The target is a bacterial DUF4258 domain-containing protein.

Target sequence: MARGGEYSIPDSVRDRRGHWIYLTWERWEHIFDEHPEVRDYKHHVFEAIRRGRRFQDSIRPDVYLYYQDRADLPRGNTTVVVVVRFGYNQDATENNFILTAYYVMRRRATSR

Starting minibinder sequence: DEDLEEIFREGMYPFLDKFDEFERELERARSSGASSEEIARLIEQFLREFSRDFDEFARRNGITPIQ

Backbone model:
């Protein structure tokens, strides 16, 4: 869809396995509108999905946590975590999207 | 990755359950012919409650939500 928009921030990002992960329009539009500094946070979220590691939740197999250690996080945090729910549309095509994201402070040596 | 999983287990599952329940609520509303405006109100109310509850969870667990 063509818009006159000047900021080409993608509404989706592809992970390392080729899955498209979408921002939920309801959650991320609200966050971006109220916090102009969020552009850096969006970058952290997308990079965690694009280049981070992931693990599947053991109880909710449709949920994955993507994570990436970074030195540029606020408040002494060390790691971006993005919680993604994998799902399907009515036509059985994939519909995967971000439920939430947060920063954590980790001291474990084996994070890589 | 056990510390990431531990934080997740201590409070995230109720949020996942709330999301699943909300998806079912949306499906019922759409199947019953709810207007686009009614659907938008349901979504906005859910997001407001989810965000409030997640902020409290984050505070209790020493994590920083990406807002």
């Amino acid at each position: 869809m063509a818009r006159g928009g000047e900021y080409s921030i993608p509404d989706s990002v592809r992970d390392r396995r080729g899955h498209w992960i979408y921002l939920t329009w309801e959650r991320w539009e609200h966050i971006f509108d109220e916090h102009p500094e969020v552009r850096d946070y969006k970058h952290h979220v997308f990079e965690a999905i694009r280049r981070g590691r992931r693990f599947q939740d053991s109880i909710r197999p449709d949920v994955y946590l993507y994570y990436q250690d970074r030195a540029d996080l606020p408040r002494g945090n060390t790691t971006v975590v993005v919680v993604v729910r994998f799902g399907y549309n009515q036509d059985a095509t994939e519909n995967n999207f971000i439920l939430t994201a947060y920063y954590v402070m980790r001291r474990r040596a084996t994070s890589r | 990755d056990e510390d990431l999983e531990e934080i997740f287990r201590e409070g995230m599952y109720p949020f996942l359950d709330k999301f699943d329940e909300f998806e079912r609520e949306l499906e019922r509303a759409r199947s019953s012919g709810a207007s686009s405006e009614e659907i938008a109100r349901l979504i906005e109310q859910f997001l407001r409650e989810f965000s409030r509850d997640f902020d409290e969870f984050a505070r209790r667990n020493g994590i920083t939500p990406i807002q």

All structures and binding effects described here are computed predictions, and none has been measured in a laboratory.

The first candidate, L4I+E23R, ranks worse than the starting binder, which remains the working design. In the binder's first helix, L4 rests against target Y67 and R106, while E23 forms a salt bridge with target R85. Arginine would plausibly repel R85, but the variant cannot be placed reliably on the target, so neither substitution's effect is clear.

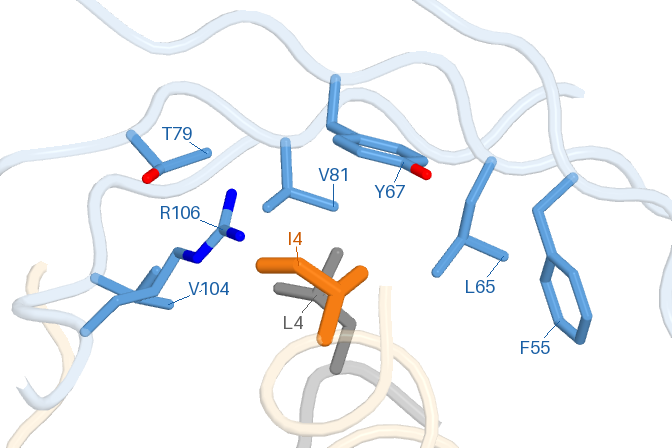
L4I near target Y67, T79 and R106, with the old side chain in gray, the new one in orange and target residues in blue. These views use one predicted model apiece and draw its polar contacts as dashes; the text follows the consensus of the predictions, so the two can differ.

With I43V+I63L, the ranking is about the same, and the working design stays. Leucine in the binder's tail meets target Y102 and V104 just as isoleucine does. In the second helix, the shorter V43 no longer reaches target E26, and binder F50 leaves target R27, apparently at little net cost.

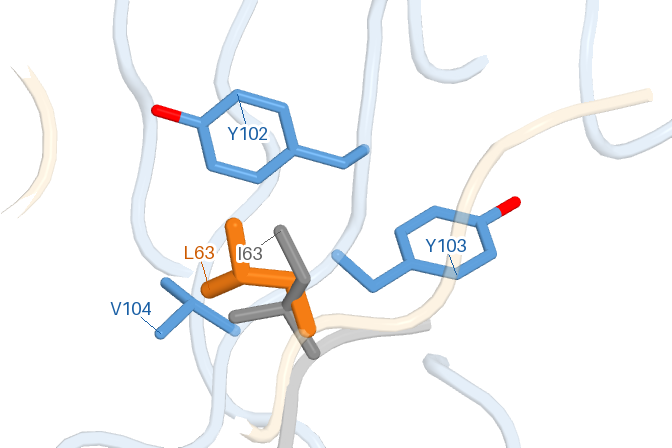
I63L beside target Y102, Y103 and V104.

E5F ranks better and joins the working design. Glutamate at this first-helix position touches only target F55, whereas phenylalanine also reaches L65 and Y67. An aromatic ring likely suits this hydrophobic strand surface better than a carboxylate does. Binder L4 also gains target T79, although binder F50 loses target R27.

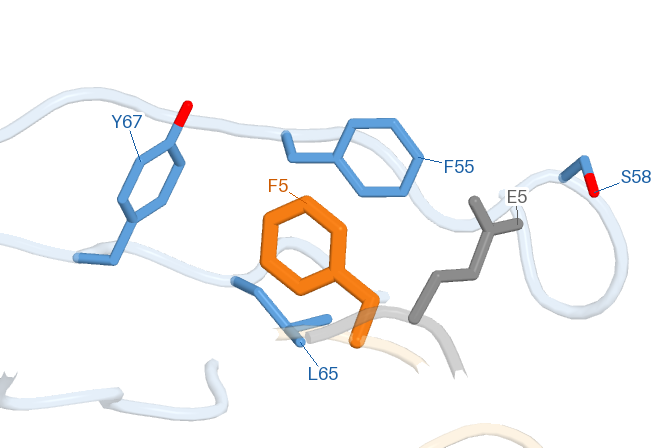
E5F among target F55, L65 and Y67.

L47V+Q67L is computed to be favorable, and both substitutions are carried forward. Binder L47 has no stable partner in the working design, but valine settles against target R27, and its second-helix neighbors I43 and F50 regain target E26 and R27. At the binder's tip, leucine only grazes target I31, which glutamine contacts more fully. The contacts suggest a better-seated helix, though the two effects cannot be separated.

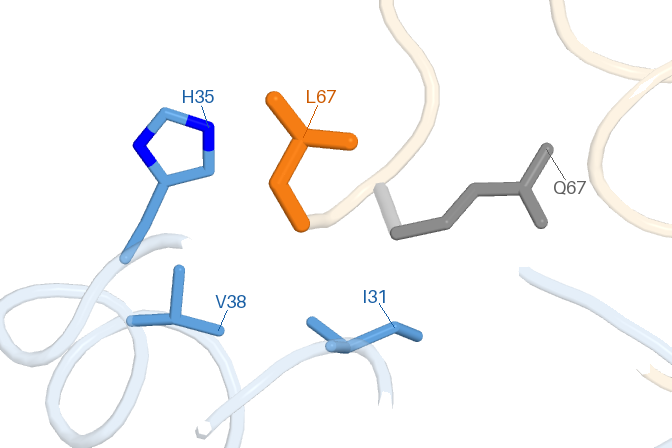
Q67L near target I31, H35 and V38.

F54Y+I66M underperforms in silico and is set aside. In the second helix, F54 lies against target T100 and Y102, and tyrosine trades that packing for a hydrogen bond to T100. In the tail, methionine keeps most of isoleucine's contacts, including the backbone hydrogen bond to target A101, but loses target W28. Binder V47 and F50 also leave target R27, so lost packing may outweigh the new bond.

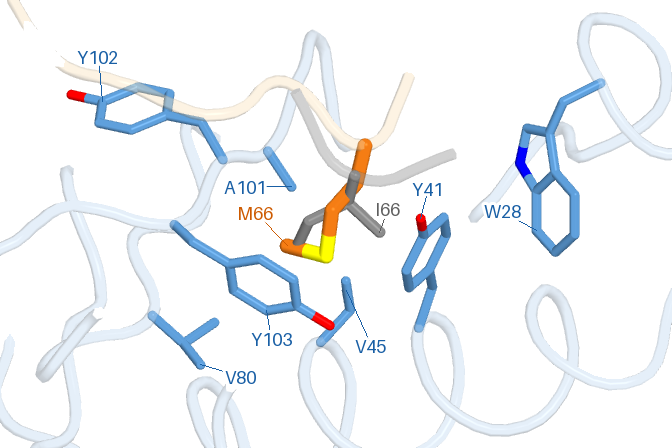
I66M among target W28, Y41, V45 and A101.

Next, Y13F+I43M ranks far worse than the working design. First-helix Y13 hydrogen-bonds to target D57 and lies along the loop carrying D57, I59 and R60. Without the hydroxyl, the ring keeps only I59. Meanwhile, binder position 43 switches from target E26 to F97. Either the reduced loop contact or the longer methionine could be responsible.

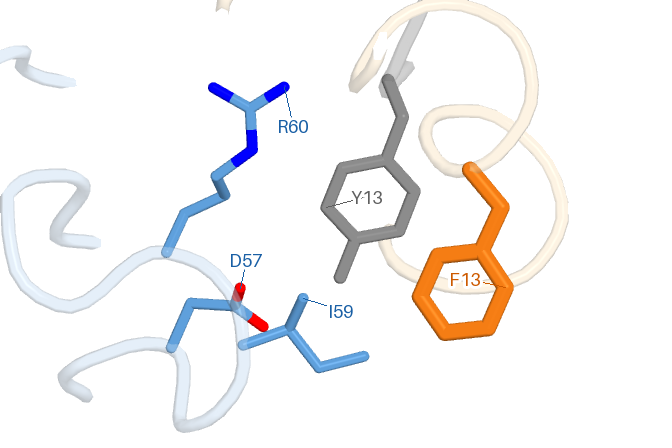
Y13F beside target D57, I59 and R60.

F8L+V47A is expected to hurt badly and is dropped. F8 extends from the first helix to target D57, V63, L65 and V83, while binder V47 leans on target R27. Neither smaller replacement holds a lasting contact, and binder L4 loses target T79. Trimming both helices at once probably removes too much packing.

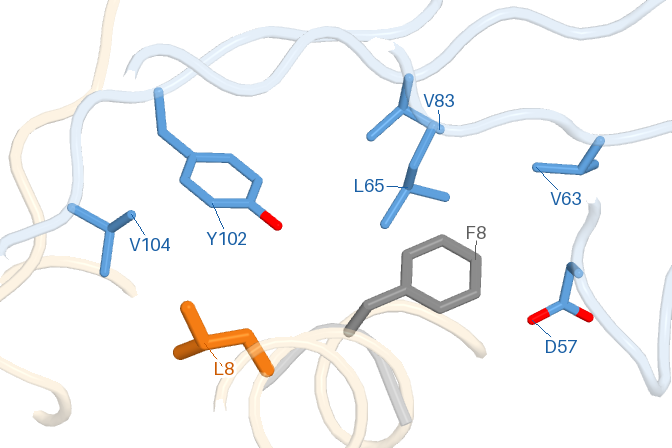
F8L near target D57, V63, L65 and V83.

The candidate I43M+I66R ranks far worse. In the working design, I43 touches target E26, and I66 nestles among target W28, Y41, V45 and the strand from A101 to Y103. Burying a charge in that largely hydrophobic site should be costly. However, the variant has no dependable modelled pose, and methionine may share the blame.

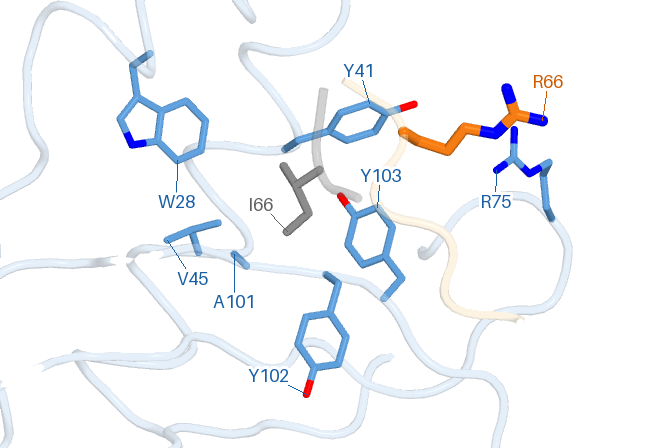
I66R, with the variant laid onto the earlier design's pose, near target W28, Y41, V45 and Y103.

E23N+E44A is computed to be strongly unfavorable. Asparagine gives up the salt bridge to target R85 and merely brushes R85 and F97. In the second helix, alanine loses the contact that E44 makes with target H30. One or both glutamates appear useful, and the working design keeps them.

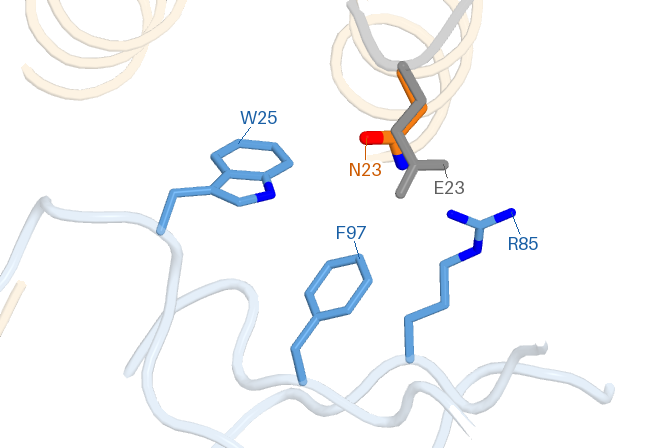
E23N near target W25, R85 and F97.

E23A+L67Y ranks worse and is not kept. Alanine removes the salt bridge to target R85. At the binder's tip, tyrosine replaces leucine's faint contact with target I31 by lying against target R27 and making a backbone hydrogen bond with target A101. The missing charge pair could be masking a useful change in the tail.

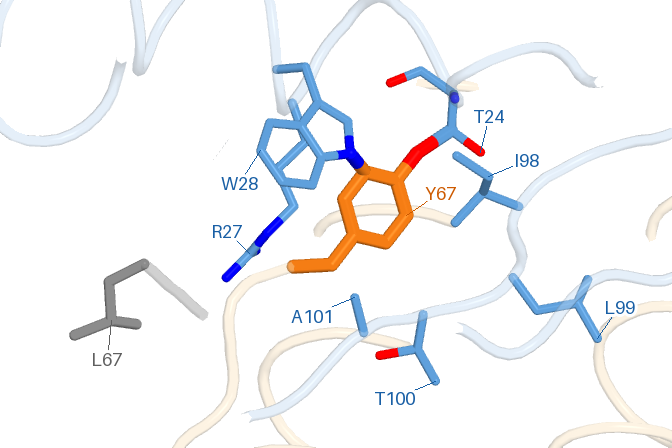
L67Y, with the old binder laid onto the new pose, near target R27, T100 and A101.

D17S+L67F outperforms the working design in silico and takes its place. First-helix D17 only skims target R60, so serine gives up little. Where leucine hardly reaches target I31, phenylalanine fits among target L23, R27, I31, I98, T100 and A101. Filling this pocket between helix and strand is the likeliest benefit, although it is not tested alone. The binder also shifts: its L4 gains a backbone hydrogen bond to target Y102, its M12 and L16 meet target R60 and I59, and its F8 and Y13 leave target D57.

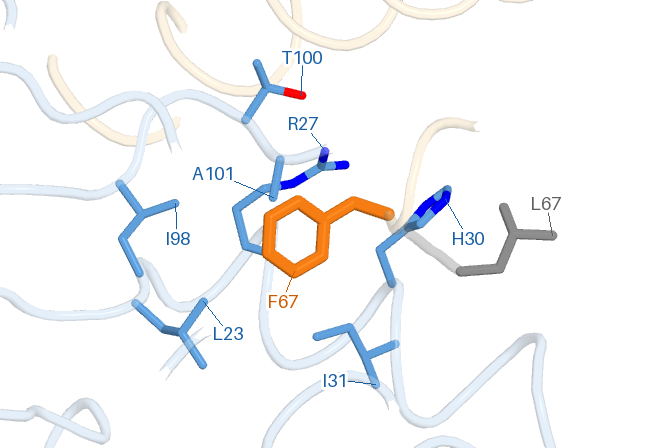
L67F among target L23, R27, I31, I98, T100 and A101.

I43N+E44F ranks far worse than this new working design. In the shifted pose, binder I43 sits against target F97, while binder E44 touches target T24 and W25 and hydrogen-bonds to the backbone of W25 and E26. A carboxylate suits the exposed backbone amides at the start of a helix like this one. Phenylalanine touches E26 but cannot make those bonds, and asparagine loses F97, so both substitutions may contribute.

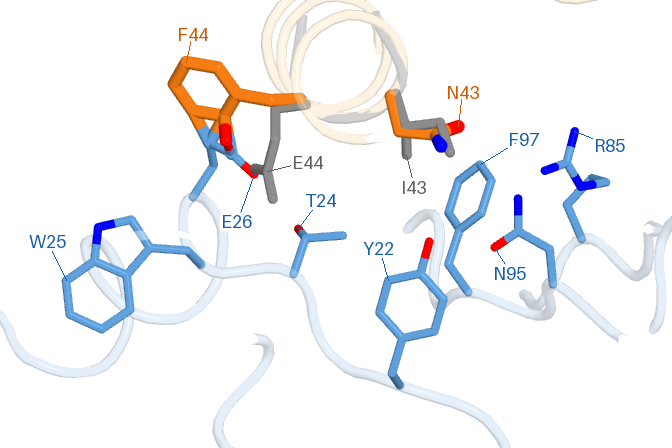
E44F and I43N near target T24, W25, E26 and F97.

D3Q+E23R underperforms by a wide margin in silico. Near the start of the first helix, glutamine reaches target R106, where aspartate has no regular partner. Arginine at binder position 23 still touches target R85, but a salt bridge becomes a pairing of positive charges. The pose moves, and binder L4 loses its hydrogen bond to target Y102. Repulsion is a reasonable explanation, consistent with the other candidates that remove E23.

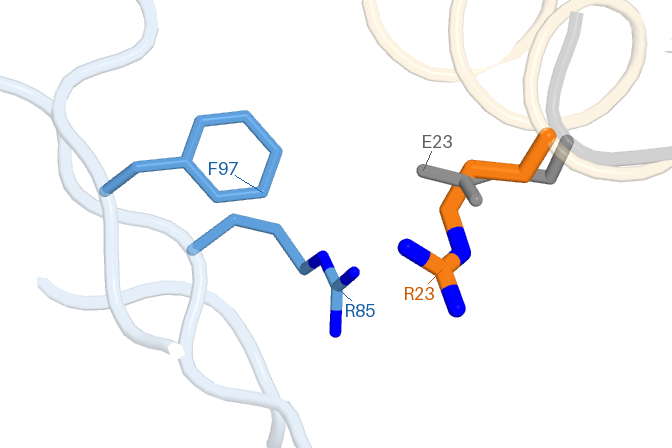
E23R, with the old binder laid onto the new pose, beside target R85 and F97.

L4M+R48N is expected to hurt considerably, so the working design stands. Methionine keeps leucine's contacts with target Y67 and R106 but exchanges T79 and V104 for V81. In the second helix, asparagine loses arginine's contact with the oppositely charged target E26. The binder shifts, restoring contacts with target D57 while losing some with I59 and R60. Either substitution could drive this rearrangement.

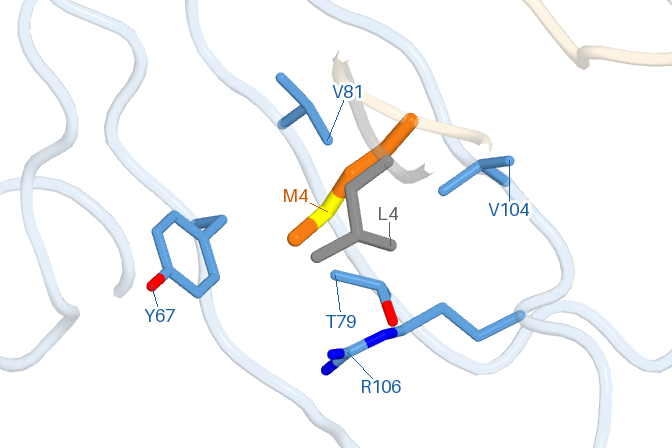
L4M among target Y67, T79, V81, V104 and R106.

D3S+F8R is computed to be roughly neutral and is not adopted. Serine adds only a glancing contact with target R106. Arginine abandons the target V63, L65 and V83 patch that phenylalanine covers and scarcely reaches target Y102, while binder D1 loses its salt bridge to R106. The contacts do not explain why these losses are tolerated, and the result cautions against blaming F8L alone for the F8L+V47A outcome.

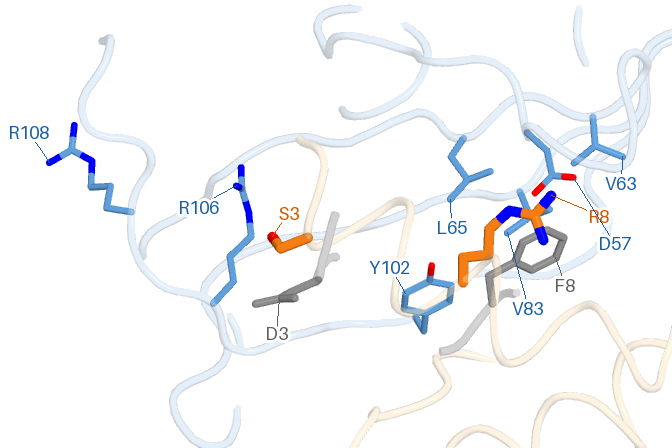
F8R and D3S near target V63, L65, V83, Y102 and R106.

D1S+M12L ranks better and becomes the working design. Serine at the binder's N terminus gives up the salt bridge to target R106, while leucine in the first helix retains methionine's contact with target R60. The gains appear nearby, where binder L4, I7 and R9 pick up target V81, Y102 and I59, respectively. The helix may be seating more snugly, though neither substitution can take sole credit.

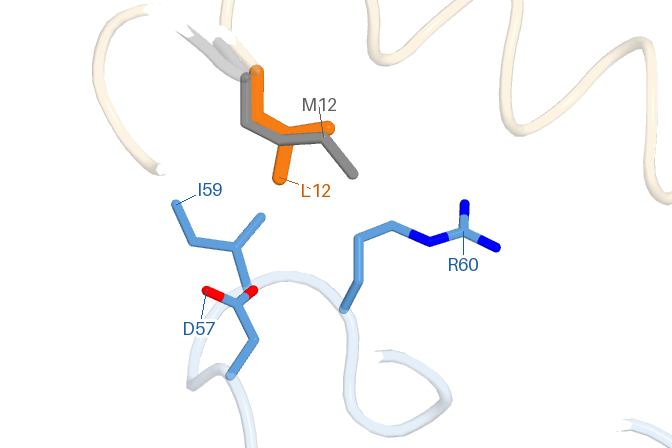
M12L beside target D57, I59 and R60.

The best design overall carries D1S+E5F+M12L+D17S+L47V+Q67F. It ranks far better than the starting binder, and its interface is predicted with confidence.

Final sequence: SEDLFEIFREGLYPFLSKFDEFERELERARSSGASSEEIARLIEQFVREFSRDFDEFARRNGITPIF

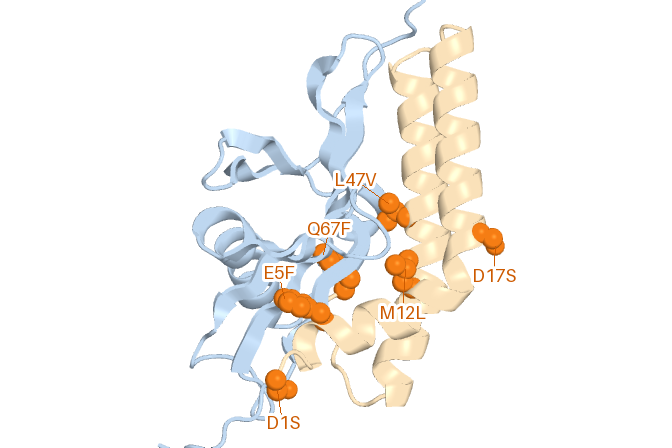
The whole final complex, with the target in pale blue, the binder in pale orange and side chains that differ from the start as orange spheres.

For this target, the predictions favor a binder that covers the exposed strands with hydrophobic side chains. The clearest case is an aromatic ring at binder position 5, against target F55, L65 and Y67. Binder L4 and F8 extend that surface, although one candidate tolerates arginine at position 8. Further along, binder L12, Y13 and L16 line the target loop at I59 and R60. On the second helix, binder I43, V47 and F54 supply nonpolar packing around target F97, R27 and Y102.

In the tail, the favored arrangement pairs the backbone of binder T64 and I66 with target Y103 and A101. Isoleucine at binder position 66 occupies the site by target Y41 and V45, and phenylalanine at 67 fills the pocket by target L23, I31 and I98. Acidic side chains complete the modelled interface, with binder D20 facing target R60, binder E23 facing target R85, and binder E44 capping the target helix at W25 and E26.

The predictions argue against removing or reversing the charge at binder position 23, replacing E44 with a nonpolar residue, putting a charge at 66, or shrinking positions 8 and 47 together. Candidates that alter binder L4, Y13, R48 or F54 also rank lower. All of these warnings come from paired substitutions, so they apply most firmly to the combinations tried.